# Reading a nanobody interface on a death-on-curing toxin

The target is a death-on-curing family toxin from a type II toxin-antitoxin system of Rubrobacteraceae. Its binding site is mostly helical, bordered by a short strand and loops, including one near the N-terminus.

Target sequence: MPPLGKKPGLPEVLFFHTVSIEQYGGSEGVRDKESLLAAIERPWQASFGQEHFVSTFERAAALMETIIRRHPFVDGNKRTATASASYLLSTFGYEIEAEQQDLEDFAVSIAVGGMDTTENSHWFERHSRKS

Starting nanobody, 125 residues: QVQLVESGGGLVQAGGSLRLSCAASGRTSSINVMGWFRQAPGKEREFVAAIFLLTDGTYYADSVKGRFTISRDNAKNTVYLQMNSLKPEDTAVYYCAALRLRLTGSDTRLMNFYWGQGTQVTVSS

Co-folded model of the target and the binder:
Amino acid sequence: MPPLGKKPGLPEVLFFHTVSIEQYGGSEGVRDKESLLAAIERPWQASFGQEHFVSTFERAAALMETIIRRHPFVDGNKRTATASASYLLSTFGYEIEAEQQDLEDFAVSIAVGGMDTTENSHWFERHSRKS
Amino acid sequence: QVQLVESGGGLVQAGGSLRLSCAASGRTSSINVMGWFRQAPGKEREFVAAIFLLTDGTYYADSVKGRFTISRDNAKNTVYLQMNSLKPEDTAVYYCAALRLRLTGSDTRLMNFYWGQGTQVTVSS
């Protein structure tokens, strides 16, 4: 049985940043802590008692988008964003299953913009399977 | 494909110590990082500690730095969490985790997580 699905917190995201830098290079460091905290909270935001993102795939997309676009780390923002989204999915029993090029294209498309969170969540839906 | 088995949990008085073990079996050659997460009753699961298997680099959550030490035994594919100066707030189910990285040269990497069954740690005052 997988552990209960839970949001990644600051310790988890910082750990994934460290993994990203250790495995793939770059400079470790948080450039903008307020942006980092905002990114971590975005998937769980609610207004008037209504959550902005309900599905796991929407929440993964919101997390990945915000880290990539707000760029809170010195380096490894795309890698950290991807790892954090993968962790979130794994706590709900999903694994990302994608060709490397498809994942790279997706992360780049998020950085460029032009698609909303719902559209990005469909990518996760198509490229995730129950584990 | 990868199985993780935790042991060493139990009941201990505040200020005491416990050592958790996590044995990995199966296709372990693709695992780059092993570590521990915990989930207290009514709380979200949180990161505790991790060790990089190639470098033995270690990382800790701020709440456990100086009290917990992660280590491993190369010969046995086993990771340990030595927990000292335990506090009631350390009471949780502790989960071993292993991270598989897809090694394909690029900026973007997939991480796949494997989870143990969990072991209960209860710290009484």

Numbering runs sequentially along each chain, with no antibody numbering scheme. All structures and binding effects here come from modeling and have not been tested experimentally. Each candidate carries substitutions in the nanobody and is compared with the running best, initially the starting design.

## The middle of CDR3, and position 57 in CDR2

Binder L110 in CDR3 packs against target I96 and L103. What does L110R do?

Prediction: Affinity falls, and the model cannot place the binder reliably. A charged side chain probably suits this hydrophobic patch poorly. The starting design is kept.

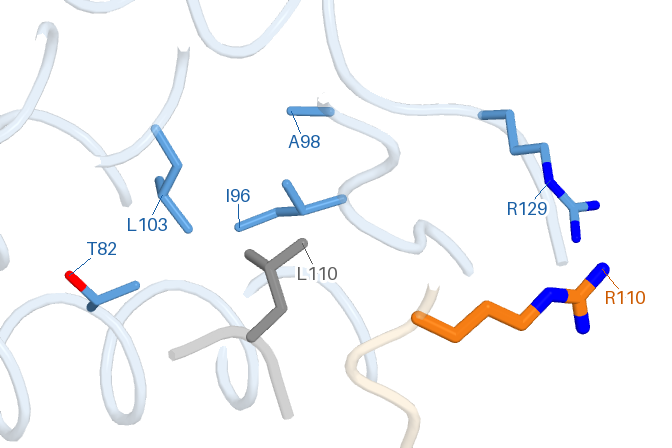
L110R, overlaid on the earlier design's pose, with the old side chain gray, the new one orange and target T82, I96, A98, L103 and R129 blue. The close-ups each come from a single predicted structure, whose polar contacts are dashed; the description keeps to bonds found in a majority of the models.

Binder G57 in CDR2 has no consistent target contact, and G105 in CDR3 only grazes target E104. What follows from G57S with G105D?

Prediction: The pair greatly stabilizes the complex and becomes the running best. Neither new residue holds a steady contact, but binder E44 gains a hydrogen bond to the target K7 backbone, and binder L101 and R102 engage target Y24. Replacing a flexible glycine may favor a useful loop shape, though this candidate cannot separate the two substitutions.

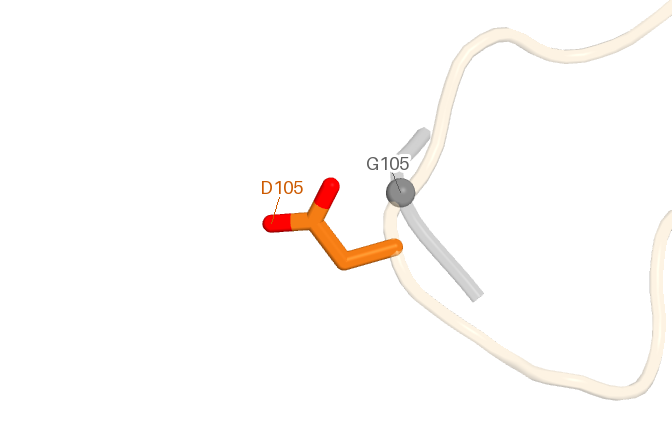
G105D, with no target residue near enough to be drawn.

Binder D107 lies at the fringe of target K78, R79 and E104. How does D107G fare?

Prediction: Affinity falls sharply, so D107 stays. Glycine only brushes target E104, and the binder loses its hydrogen bond to the target K7 backbone along with packing at V19 and Y24. The aspartate's faint contacts do not explain so large a loss; in this particular loop it may support the conformation.

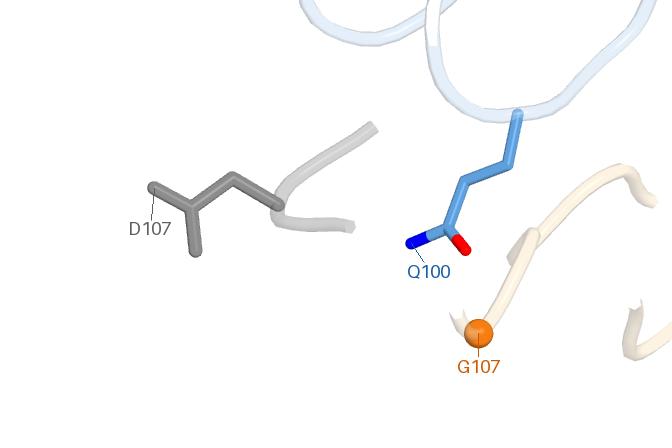
D107G near target Q100, with the old binder overlaid on the new pose.

Binder R109 rests against target Y24 and R79. What happens with R109G?

Prediction: The substitution is favorable and joins G57S and G105D in the running best. Glycine makes only light contacts, while binder D107 gains a salt bridge to target K78, L101 reaches target V19 and T104 reaches target Y24. Removing a bulky positive residue beside target R79 plausibly eases repulsion and lets the loop settle.

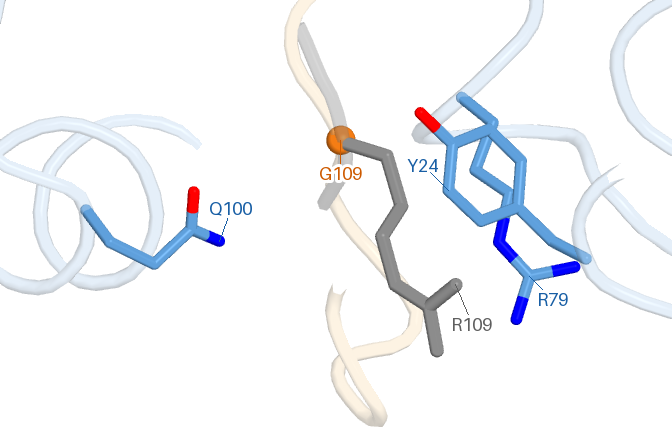
R109G beside target Y24, R79 and Q100.

## CDR2 at target F15

Binder A50 packs against target F15. What is the effect of A50V?

Prediction: The complex is strongly destabilized, and alanine is retained. Valine still touches target F15, but binder F37 loses that contact and binder E44 loses its hold on target L4 and G5. The branched side chain probably crowds a snug site and displaces the framework.

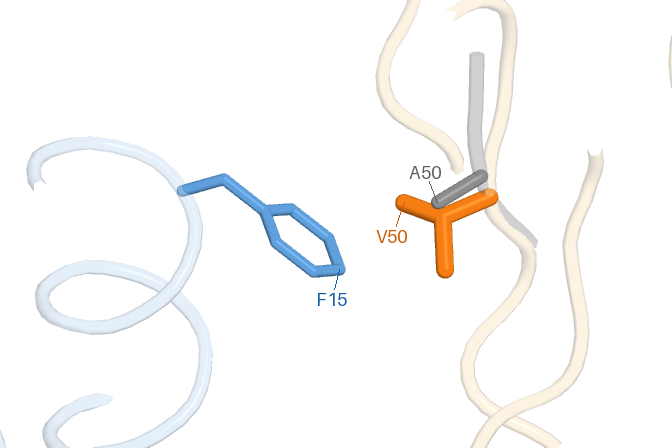
A50V against target F15.

## CDR3 along target Y24, Q100 and E104

Binder S106 hydrogen-bonds to target E104 and, through its backbone, to target R79. Does S106D change the picture?

Prediction: Affinity is essentially level, and the running best stands. Aspartate gains a hydrogen bond to target Q100 but sits near the like charge of target E104, while binder T108 loses contacts with both. These effects may cancel.

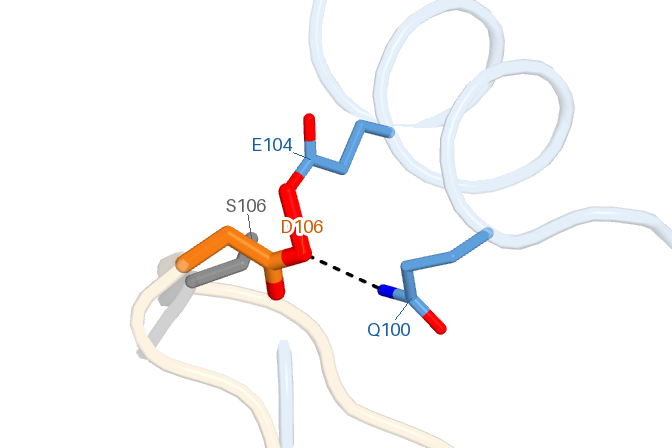
S106D with target Q100 and E104.

Binder T104 packs against target Y24 and Q100. What about T104M?

Prediction: Stability barely moves, so threonine stays. Methionine forms a backbone hydrogen bond to target Q100, while binder R102 loses its contacts there. The loop seems able to trade one arrangement for another.

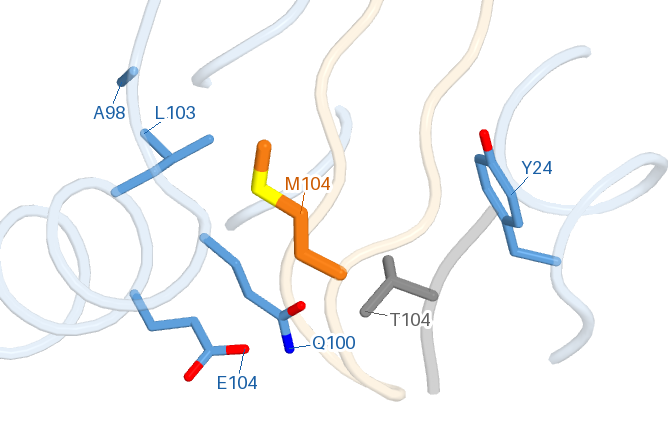
T104M among target Y24, A98, Q100, L103 and E104.

Binder L101 contacts target V19, Q23 and Y24, while binder L103 just skims Y24. What comes of L101V with L103P?

Prediction: The pair is neutral and is not adopted. Valine keeps target Q23 and Y24 but misses V19, and proline has no steady contact. A shorter hydrophobic residue at 101 apparently covers enough of the surface.

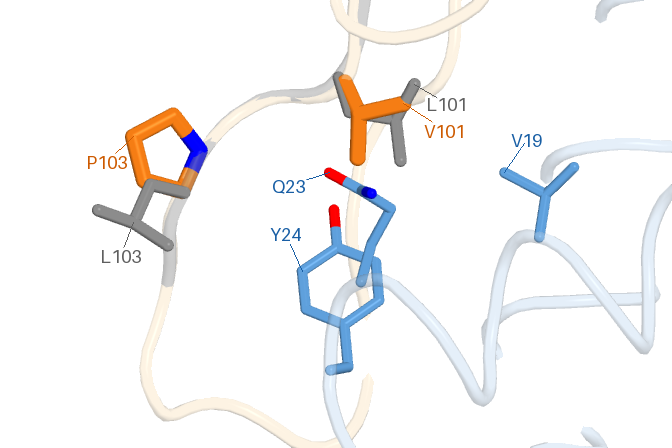
L101V and L103P near target V19, Q23 and Y24.

Binder S57 lightly touches target E22, as binder L103 does target Y24. How do S57G and L103V fare together?

Prediction: Affinity holds about steady, leaving the running best unchanged. Neither replacement keeps a consistent contact, which suggests that both positions are peripheral.

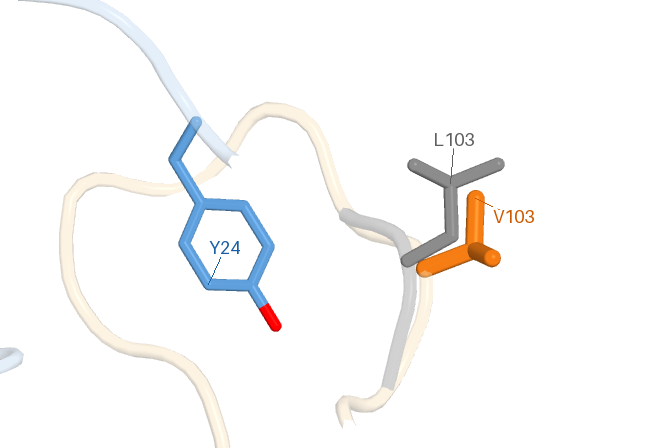
L103V near target Y24.

With glycine at 109, binder D107 forms a salt bridge to target K78. What does D107G do in this setting?

Prediction: This time the effect is negligible, and D107 is kept. The salt bridge disappears, but binder T108 gains a hydrogen bond to target E104 and binder M111 packs against target S20. The same substitution was very unfavorable alongside R109, so its cost appears to depend on the surrounding loop.

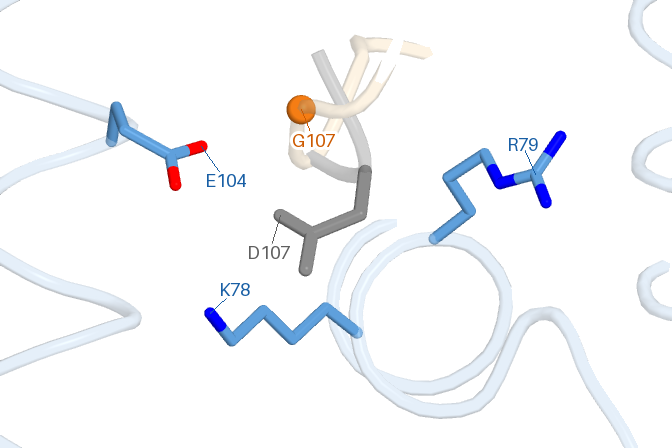
D107G with target K78, R79 and E104.

## The helical face from target F15 to Y24

Binder F52 in CDR2 packs against target V19 and E22, and S106 in CDR3 hydrogen-bonds to target R79 and E104. What results from F52Y with S106A?

Prediction: The combination is highly unfavorable and is dropped. Tyrosine hydrogen-bonds to target Q23 but leaves V19, as does binder L99, and alanine loses both of serine's hydrogen bonds. Poorer coverage of target V19, the loss of a polar residue at 106, or both could be responsible.

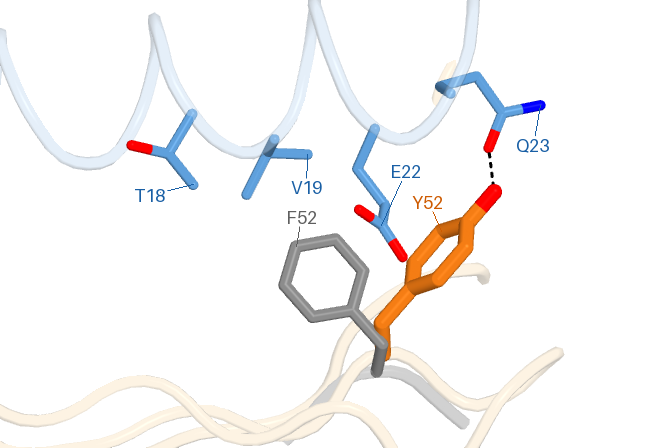
F52Y beside target T18, V19, E22 and Q23.

In CDR3, binder L99 covers target F15 and V19, and L101 covers target V19, Q23 and Y24. What if L99V and L101A are combined?

Prediction: Affinity falls, and both leucines stay. Valine has no steady contact and alanine scarcely reaches target Q23 and Y24. Shortening both probably leaves this face underpacked, although their separate shares are unknown.

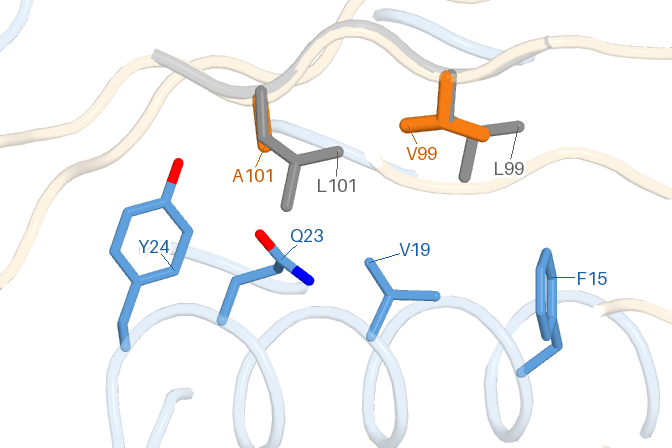
L99V and L101A facing target F15, V19, Q23 and Y24.

Binder Y59 in CDR2 packs against target T18. How does Y59F compare?

Prediction: The complex is about as stable as before, and tyrosine remains. Phenylalanine packs against target F15 instead, so the hydroxyl seems dispensable here.

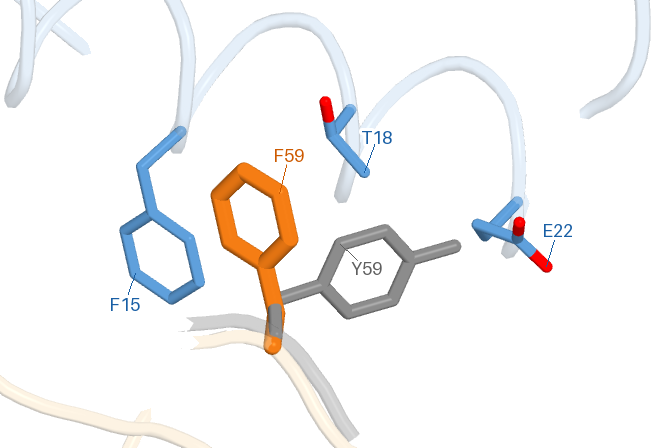
Y59F with target F15, T18 and E22.

## The end of CDR3 and the edges of CDR1 and CDR2

Binder D107 pairs with target K78, and N112 in CDR3 hydrogen-bonds to target S86 and the I96 backbone. What do D107G and N112Y do together?

Prediction: Affinity drops steeply, and the pair is discarded. Glycine makes a backbone hydrogen bond to target R79, while tyrosine packs against target E95 and loses both of asparagine's bonds. Since D107G alone is neutral in this background, N112Y is the likely cause, by itself or in combination.

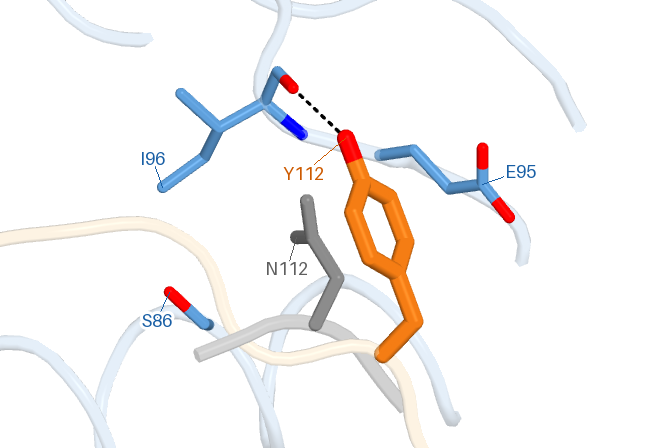
N112Y near target S86, E95 and I96.

Binder F113 packs against target F16, S86 and Y87, while D107 pairs with target K78. What is the result of D107T with F113S?

Prediction: The substitutions severely destabilize the complex and are not kept. No dependable binding pose emerges. Losing a large ring from an aromatic patch is a plausible explanation, but neither substitution is tried alone.

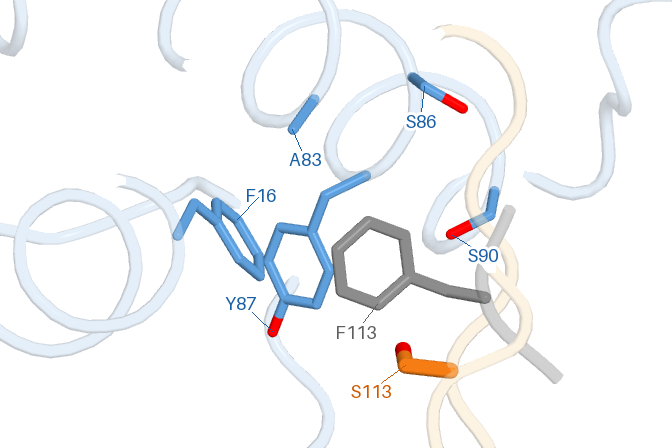
F113S with target F16, A83, S86, Y87 and S90.

Binder N32 in CDR1 makes glancing contact with target Q23. What does N32T bring?

Prediction: There is no appreciable change, and N32 stays. Threonine touches target Q23 just as lightly, as might be expected at the rim of an interface.

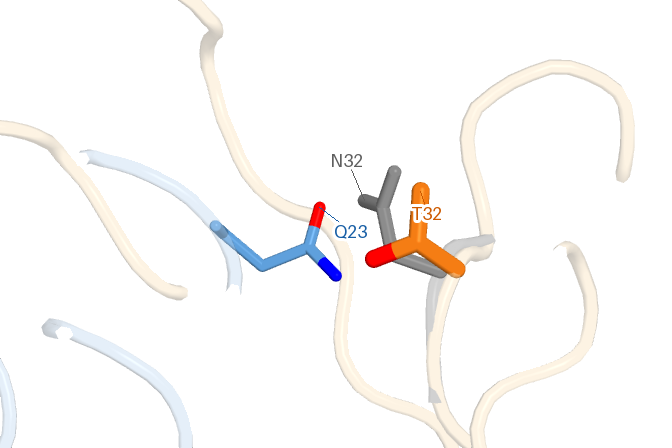
N32T near target Q23.

Binder S57 sits at the edge of target E22. What does S57G do by itself?

Prediction: Affinity is much the same, and serine is retained. Glycine has no steady contact. This points to G105D as the main source of the earlier paired gain, although the reversal is made with R109G present.

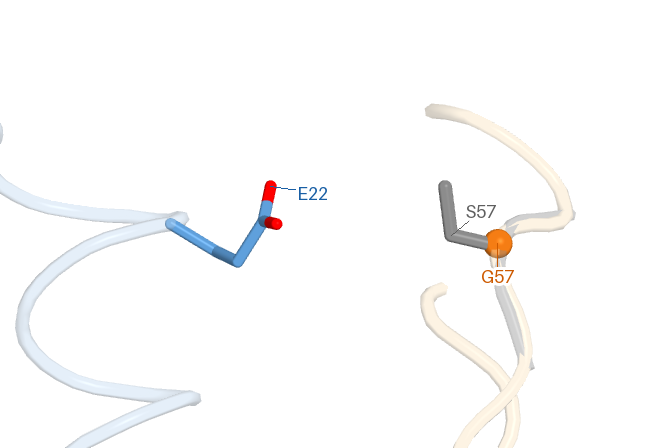
S57G near target E22.

Binder Y114 in CDR3 packs against target E95 and hydrogen-bonds to it. How does Y114W fare?

Prediction: The substitution is strongly unfavorable, so tyrosine stays. Tryptophan holds no steady contact, and the binder framework loses contacts with target L4, G5 and F15. The larger ring, lacking the hydroxyl, probably cannot reproduce tyrosine's fit and shifts the binder.

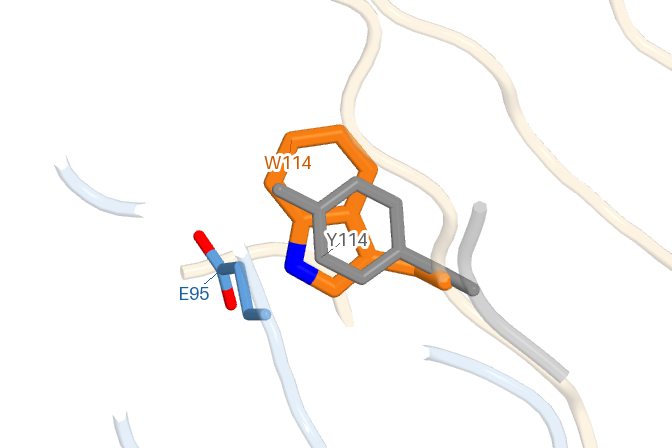
Y114W beside target E95.

## What this target wants from a binder

The best design overall carries G57S, G105D and R109G. Its predicted affinity is far above that of the start, and its interface is modeled with confidence.

Final sequence: QVQLVESGGGLVQAGGSLRLSCAASGRTSSINVMGWFRQAPGKEREFVAAIFLLTDSTYYADSVKGRFTISRDNAKNTVYLQMNSLKPEDTAVYYCAALRLRLTDSDTGLMNFYWGQGTQVTVSS

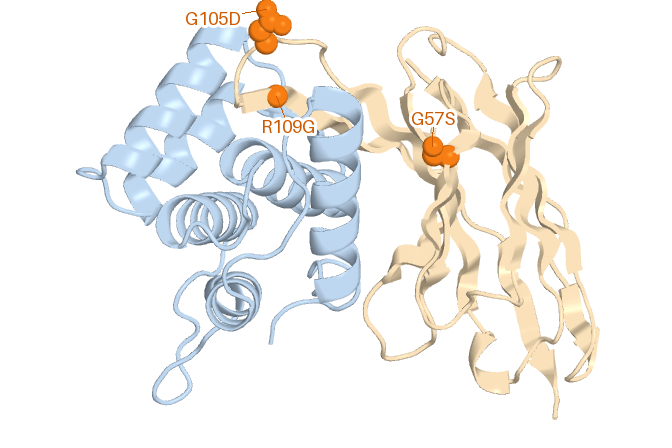
The whole final complex, with the target pale blue, the binder pale orange and side chains that differ from the start as orange spheres.

The predictions favor closely fitted hydrophobic coverage of target F15, V19 and Y24. Binder F37, F47, F52, L99 and L101 provide it, with a small alanine at 50 leaving room around target F15. Binder L110 suits target I96 and L103, and aromatic F113 and W115 cover the patch around target Y87.

Polar contacts appear to need precise geometry. The models favor binder N112 against target S86 and the I96 backbone, and binder Y114 against target E95. Binder E44 also bonds to the backbone of the target's N-terminal loop, a contact weakened in several of the least favorable candidates.

Within CDR3, the predictions favor glycine over arginine at 109, near target R79, and probably aspartate over glycine at 105. Binder positions 32, 57, 59, 103 and 104 tolerate the replacements tried, while tolerance at 107 depends on context. The changes to avoid are positive charge at 110, extra bulk at 50, 112 or 114, and shortening 99 and 101 together. The pairs F52Y with S106A and D107T with F113S are also strongly disfavored.